# Interface substitutions in a minibinder against the mercuric resistance operon regulatory protein

The target is the bacterial mercuric resistance operon regulatory protein.

Target sequence: MDALTIGQVAKQAGVGVETVRFYEREGLIAEPDRRPSGYRQYPPDAVQRIRFIRHAKELGFSLKEISELLSLRVDPDSTCADVRQRARDKIADIEEKMASLARMKAALERLVTKCRGKGPTTECPILEEIDREEDGDADS

Starting binder sequence: RTILEQAAEYVVENGPEYKLDISLEEAESVLADAVPYLELELDASARDFIKRRYPNATEEQIELLYVGTDFYHYEMEMQ

Folding the sequences together gives this model.
Amino acid sequence: MDALTIGQVAKQAGVGVETVRFYEREGLIAEPDRRPSGYRQYPPDAVQRIRFIRHAKELGFSLKEISELLSLRVDPDSTCADVRQRARDKIADIEEKMASLARMKAALERLVTKCRGKGPTTECPILEEIDREEDGDADS
Amino acid sequence: RTILEQAAEYVVENGPEYKLDISLEEAESVLADAVPYLELELDASARDFIKRRYPNATEEQIELLYVGTDFYHYEMEMQ
Repeated sequence: MDALTIGQVAKQAGVGVETVRFYEREGLIAEPDRRPSGYRQYPPDAVQRIRFIRHAKELGFSLKEISELLSLRVDPDSTCADVRQRARDKIADIEEKMASLARMKAALERLVTKCRGKGPTTECPILEEIDREEDGDADS
Repeated sequence: RTILEQAAEYVVENGPEYKLDISLEEAESVLADAVPYLELELDASARDFIKRRYPNATEEQIELLYVGTDFYHYEMEMQ
């Protein structure tokens, strides 16, 4: 198999050179061998690994979660069910964030309906509601 | 040395290669502000945040700042 330079790995994986250096430093890809000139030599599977990391990041996985996925790929005691569970957990995380954003949006929409868009900020119903401490809204 | 300081130092140390002249304090600020975008994935990616903050930055400069953000986030999760 032909070894790759760091620039070739970066280009083929669709990332910057600095990303390749960082993943090497953190052990997300294997430390490369060195040429007699001192330059790094990466095996071709480094490209596939970095592409995997990129694609998982696009799905919302953190680097820690990606490190765990990479461990599952090589663990002989792991199955596809383990990976499916990690995907289900991520979906649940996304659903919770969507619900939280929906609640924030609805709360702001209610506040906006209370405001006529006129008057001094000292009489602003939106600012007054944000500043309110002692009267929790039991119906909210 | 905090994890944020370590990540910011990484950005500052590697900045000259990409003609990024950024102080340690500014690096700390942008990395701290960008990390929530890695966790939320809601409005924009951390790269998009960095592009908005530095609209004239080259792709290499954006990449280094993103890597610093990624460094900070990863190390925080691993502790």

All structures and binding outcomes described here are computed predictions, not measurements.

## Helices 2 and 4

The first design changes binder glutamate 63 to arginine and aspartate 70 to methionine. For binding, the pair is predicted to be highly detrimental relative to the baseline, the best design so far, which here is the starting sequence. In the baseline, these helix 4 residues make polar contacts: Glu63 hydrogen-bonds to the target's Thr19 and Gly16 backbone, while Asp70 forms a salt bridge with target Lys57 and rests against Phe22 and Leu63. The variant cannot be placed reliably on the target. Losing a hydrogen-bond acceptor and a charge pair is a plausible cause, but the two effects cannot be separated.

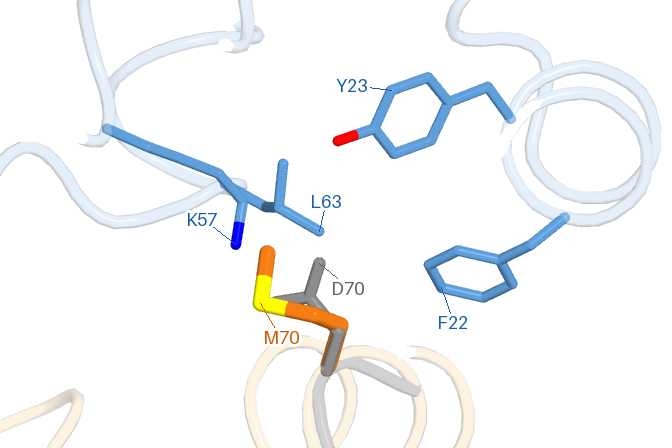
Aspartate 70 to methionine, overlaid on the baseline pose, with the old side chain in gray, the new one in orange, and target Phe22, Tyr23, Lys57 and Leu63 in blue. Each close-up shows one of several predicted models, with close polar atoms joined by dashes; a bond that most other predictions lack is treated as absent in the text.

Changing leucine 40 to arginine and methionine 78 to serine is expected to make the binder far inferior to the baseline. Leu40, in helix 2, only grazes target Lys97, and Met78, at the end of helix 4, lies against target Lys64. No dependable bound structure emerges. Arginine may be repelled by Lys97, and serine may be too short to cover Lys64.

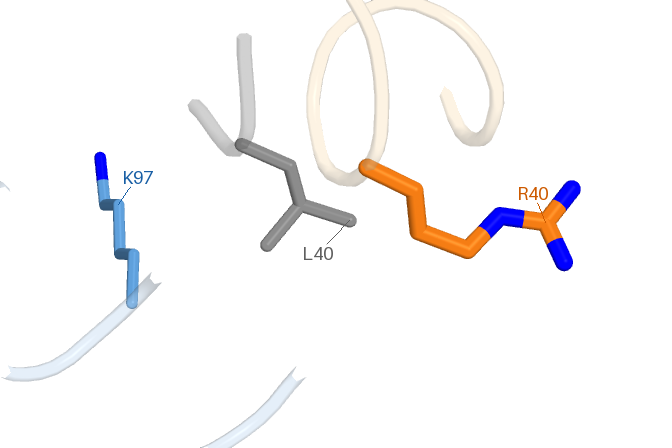
Leucine 40 to arginine, beside target Lys97.

## Helix 1 and target Glu18

Against the baseline, changing tyrosine 10 to leucine gives much weaker predicted binding. Binder Tyr10 hydrogen-bonds to target Glu18 and lies against both Glu18 and Arg25. Leucine has neither the hydroxyl nor the flat ring, which may account for the loss, although the modelled complex is too uncertain to show its contacts.

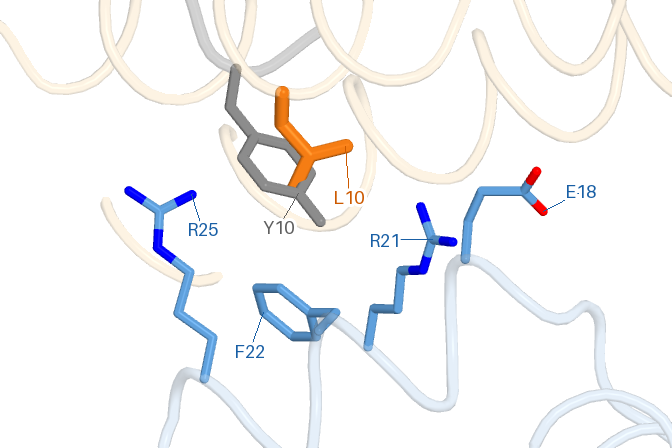
Tyrosine 10 to leucine, with target Glu18, Arg21, Phe22 and Arg25.

Changing asparagine 14 to arginine greatly strengthens predicted binding. Asn14 hardly reaches target Glu18 and Arg21, whereas the longer Arg14 packs against both and forms a salt bridge with Glu18. That charge pair and the added packing appear to outweigh the nearby positive charge of Arg21. This design becomes the baseline.

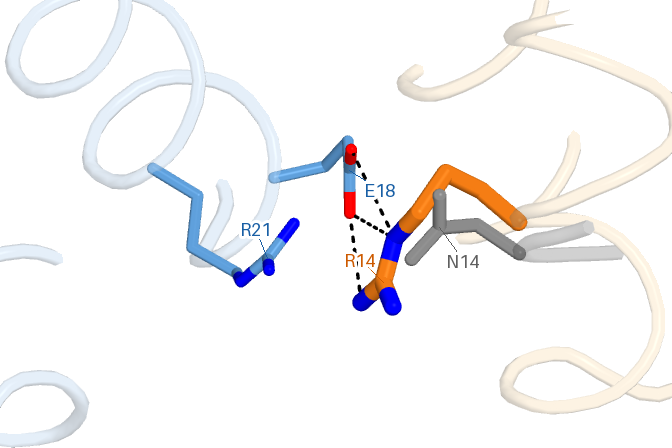
Asparagine 14 to arginine, with target Glu18 and Arg21.

## The face of helix 4 and its neighbours

The predicted consequence of changing valine 67 to tyrosine and tyrosine 74 to aspartate is severely weakened binding. In the baseline, Val67 sits against target Glu18, Thr19 and Phe22, and Tyr74 covers target Glu26, Leu63 and Lys64. The variant has no trustworthy binding arrangement. A ring at position 67 may crowd the interface, while aspartate at 74 would give up packing and bring a negative charge toward Glu26.

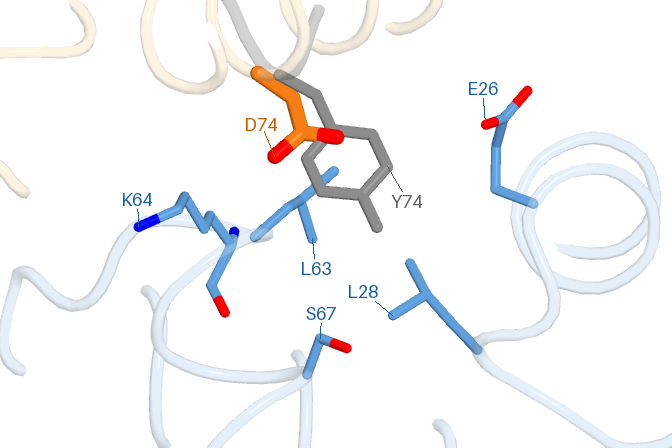
Tyrosine 74 to aspartate, overlaid on the baseline pose, with target Glu26, Leu28, Leu63, Lys64 and Ser67.

As far as modelled binding goes, changing aspartate 70 to asparagine is strongly detrimental. Both side chains touch target Leu63, but the salt bridge to target Lys57 becomes a hydrogen bond from a neutral amide. Because the two residues are nearly the same size and shape, the result suggests that the negative charge itself matters here.

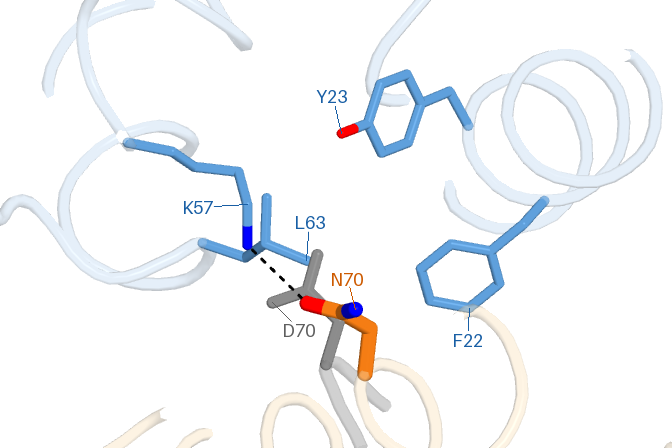
Aspartate 70 to asparagine, with target Phe22, Tyr23, Lys57 and Leu63.

Changing glutamate 75 to tyrosine and methionine 78 to tyrosine is predicted to make the binder inferior to the baseline. Glu75 lies close to the like charge of target Glu26, and Tyr75 replaces that pairing with a hydrogen bond and packing. Tyr78 rests on target Lys64, as methionine does. These contacts look no worse and do not explain the decline.

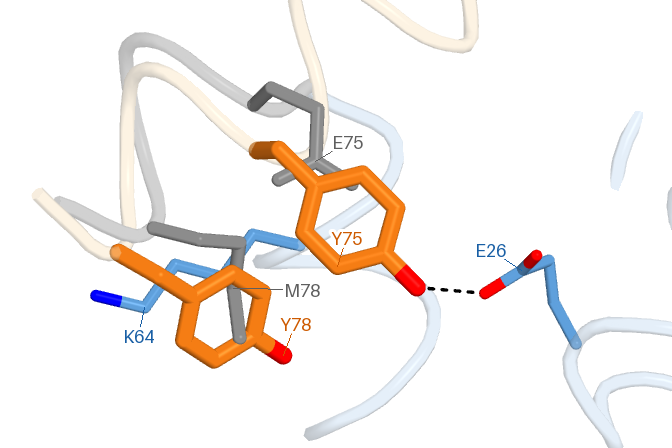
Glutamate 75 to tyrosine and methionine 78 to tyrosine, with target Glu26 and Lys64.

Compared with the baseline, changing glutamate 77 to valine yields far weaker computed binding. Glu77 hydrogen-bonds to target Ser62 and lies along Lys64, and without it the binder's position on the target is unresolved. Valine is short and its side chain cannot hydrogen-bond, so the substitution probably removes a polar anchor at this end of the helix.

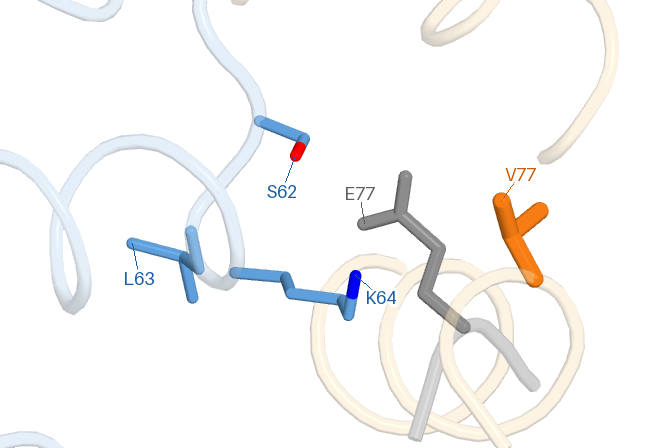
Glutamate 77 to valine, overlaid on the baseline pose, with target Ser62, Leu63 and Lys64.

Changing methionine 78 to phenylalanine weakens predicted binding. The ring still meets target Lys64, but elsewhere binder Glu41 loses its packing against target Gly60. Both designs with an aromatic residue at 78 fall behind, which suggests that flexible methionine fits the lysine better, though the local contacts do not establish this.

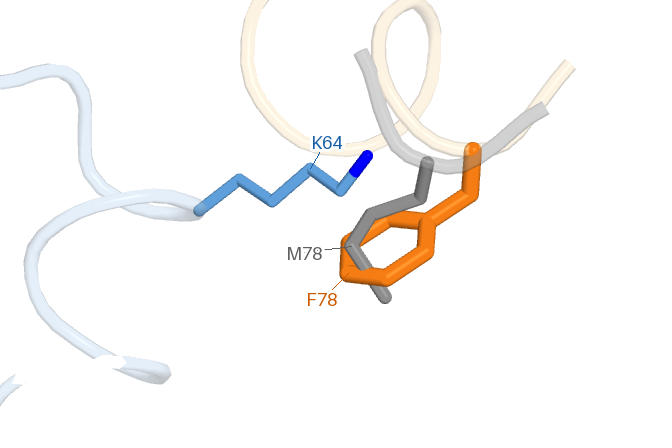
Methionine 78 to phenylalanine, beside target Lys64.

Changing tyrosine 10 to alanine together with phenylalanine 71 to valine results in greatly weakened binding in the prediction. The substitutions remove the helix 1 hydroxyl that bonds to target Glu18 and the helix 4 ring that meets target Phe22. No reliable complex is obtained. Smaller side chains probably leave these surfaces poorly covered, but the share of each substitution is unknown.

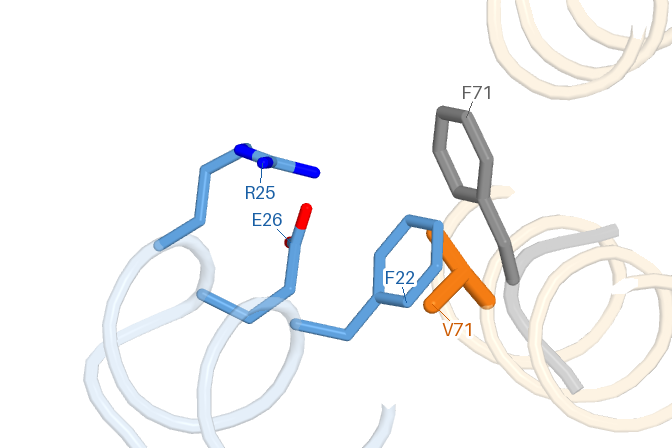
Phenylalanine 71 to valine, with target Phe22, Arg25 and Glu26.

## The loop at position 41 and helix 4

For predicted binding, changing glutamate 41 to serine and tyrosine 66 to lysine is beneficial. In the baseline, loop residue Glu41 touches target Gly60 and forms salt bridges with Lys90 and Lys97, but also sits near the target's negative Asp93. Ser41 hydrogen-bonds to those lysines and to the Gly60 backbone, without the repulsion. On helix 4, Lys66 gives up tyrosine's hydrogen bond to target Lys57 and puts a like charge beside it, while binder Asp43 gains packing against Lys57. The loop looks the likelier source of the gain, but neither substitution is tested alone. Both enter the baseline.

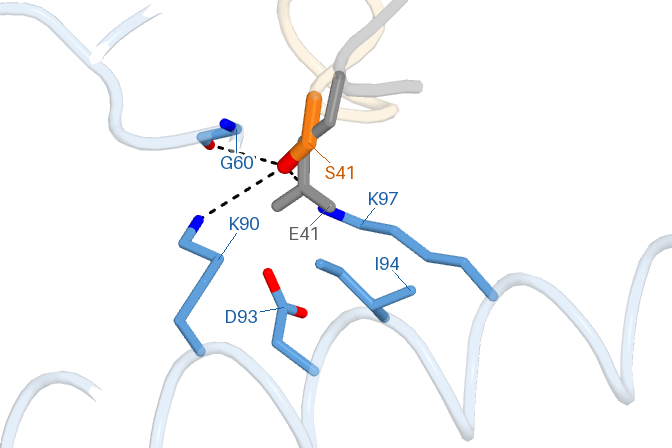
Glutamate 41 to serine, with target Gly60, Lys90, Asp93, Ile94 and Lys97.

Changing valine 67 to tyrosine, this time alone, is expected to leave the binder far inferior to the baseline. Tyr67 keeps contact with target Glu18 and Phe22 and adds a hydrogen bond to Arg25, but no longer meets Thr19. Other contacts also disappear: binder Glu63 loses its hydrogen bond to target Thr19, binder Tyr10 its packing against target Arg25, and binder Glu17 its salt bridge with target Arg21. The large ring appears to disturb a closely fitted patch, at a cost that its new hydrogen bond cannot repay.

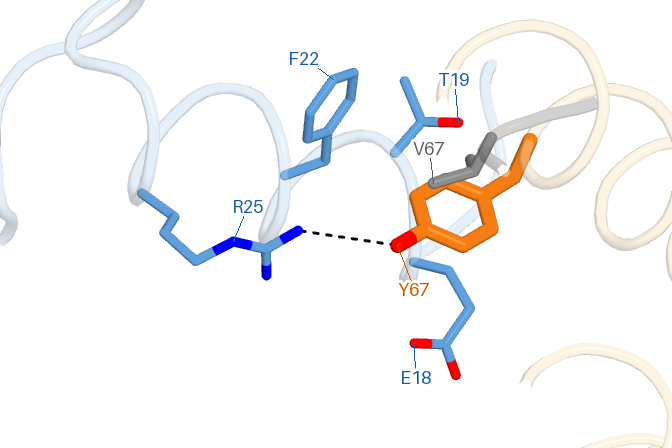
Valine 67 to tyrosine, with target Glu18, Thr19, Phe22 and Arg25.

Relative to the baseline, changing serine 41 to glycine and glutamate 75 to arginine gives stronger predicted binding. Gly41 gives up serine's hydrogen bonds and only brushes target Lys57 and Gly60. Arg75 turns the repulsion with target Glu26 into a salt bridge, although it approaches the positive charge of target Arg25. Binder Glu77 also gains a hydrogen bond to the backbone of target Lys64, while binder Glu17 loses its salt bridge with target Arg21. The charge reversal is a plausible explanation, but the flexibility of glycine may also contribute. Both substitutions are carried forward.

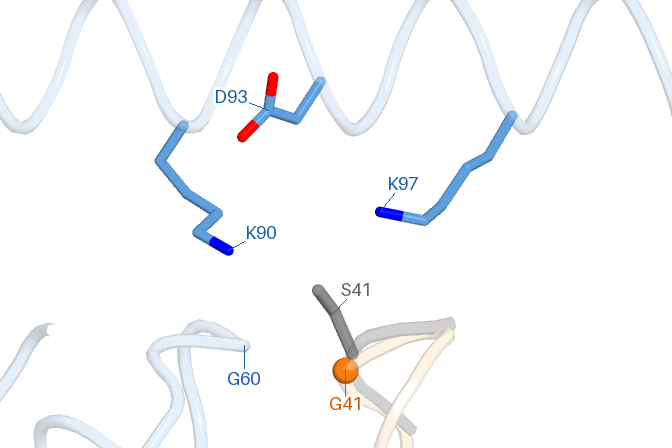
Serine 41 to glycine, with target Gly60, Lys90, Asp93 and Lys97.

## Around target Glu18 and Lys57

Changing tyrosine 10 to methionine leaves predicted binding about unchanged, and the baseline keeps tyrosine. Met10 loses the hydrogen bond to target Glu18 and makes only slight contact with Arg25, while binder Tyr74 gains packing against target Phe22. The hydroxyl thus seems dispensable in this background. The contrast with leucine may reflect methionine's flexibility, or support from binder Arg14, which now engages Glu18 and is absent from the leucine design.

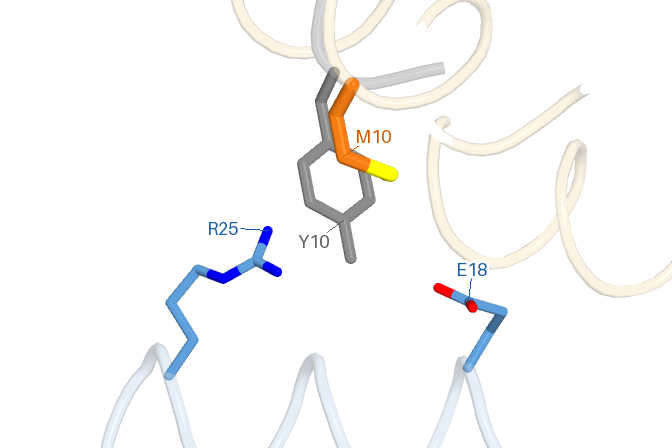
Tyrosine 10 to methionine, with target Glu18 and Arg25.

The computed consequence of changing tyrosine 18 to glutamine and aspartate 70 to tryptophan is much weakened binding. On helix 1, binder Gln18 retains tyrosine's hydrogen bond and packing with target Glu18. Trp70 spreads over target Thr19, Phe22, Tyr23, Lys57 and Leu63 but cannot form the salt bridge to Lys57. Binder Tyr10 loses its bond to target Glu18, and binder Val67 its contact with target Thr19. In return, binder Arg14 packs against target Arg21, binder Glu39 pairs with target Lys97, and binder Lys66 no longer sits near Lys57. As with asparagine at 70, the missing charge is a likely cause, and broader packing does not appear to replace it.

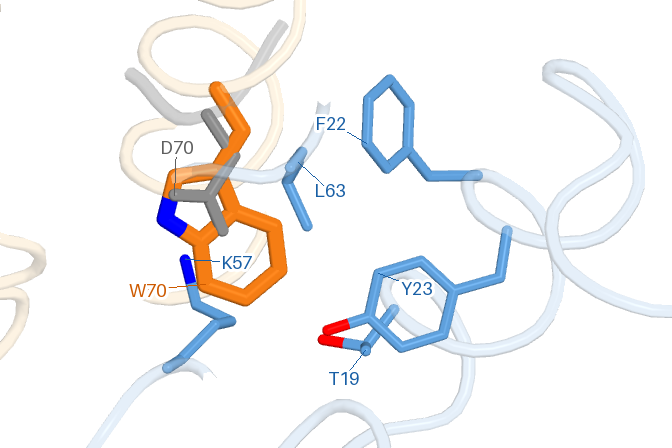
Aspartate 70 to tryptophan, with target Thr19, Phe22, Tyr23, Lys57 and Leu63.

As far as predicted binding goes, changing leucine 40 to phenylalanine and aspartate 70 to arginine is highly detrimental. The binder adopts a different pose. Whereas Leu40 rests on target Lys97, Phe40 lies among target Phe22, Tyr23, Lys57, Ser62, Leu63 and Ile66, covering the patch that Asp70 occupies in the baseline. Arg70 makes no consistent contact with the target. Repulsion from Lys57 and the new ring's preference for a nonpolar surface could both drive the rearrangement.

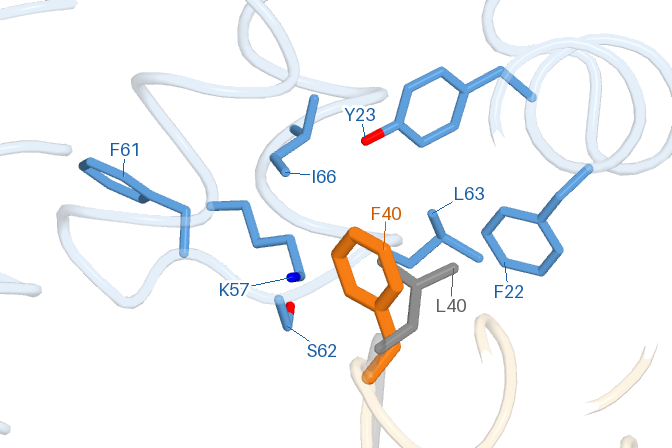
Leucine 40 to phenylalanine, with the baseline binder overlaid on the new pose and target Phe22, Tyr23, Lys57, Phe61, Ser62, Leu63 and Ile66 drawn.

## The interface as a whole

The best design overall carries asparagine 14 to arginine, glutamate 41 to glycine, tyrosine 66 to lysine and glutamate 75 to arginine. It is predicted to bind far better than the starting design, and its interface is modelled with confidence.

Best binder sequence: RTILEQAAEYVVERGPEYKLDISLEEAESVLADAVPYLELGLDASARDFIKRRYPNATEEQIELLKVGTDFYHYRMEMQ

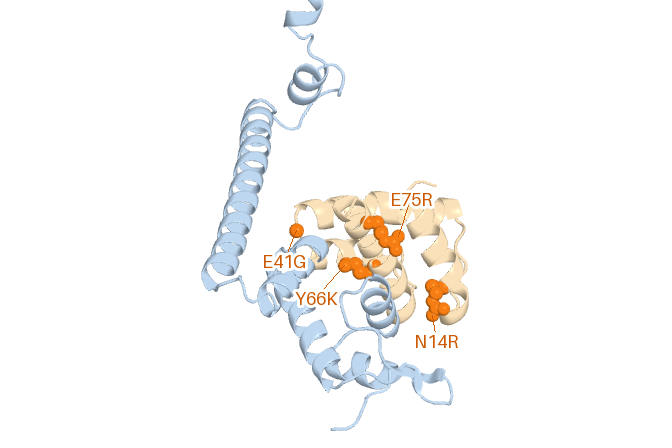
The whole complex, with the target in pale blue, the binder in pale orange and side chains that differ from the start as orange spheres.

The predictions favor a binder that matches the target's charges site by site. The clearest evidence supports arginine at binder position 14, facing target Glu18, and aspartate at 70, facing target Lys57. In the best design, binder Asp43 also pairs with Lys57, and binder Arg75 with target Glu26. Arg75, Gly41 and Lys66 are supported only as parts of paired substitutions.

Helix 4 carries most of the interface. The favored arrangement has hydrogen-bonding glutamates at 63 and 77, reaching target Thr19 and Ser62 respectively, a compact valine at 67, and a flexible methionine at 78 against target Lys64. It also keeps aromatic rings at 71 and 74 over target Phe22 and Leu63, although these positions, like 63, are never varied alone. On helix 1, tyrosines at 10 and 18 engage target Glu18, and methionine is tolerated at 10 in the best design.

The predictions argue against removing the negative charge at 70, placing a bulky ring at 67, shortening 77 to a nonpolar residue, or making 78 aromatic. On this surface they favor well-placed charges and side chains that fit over larger residues that simply touch more of the target.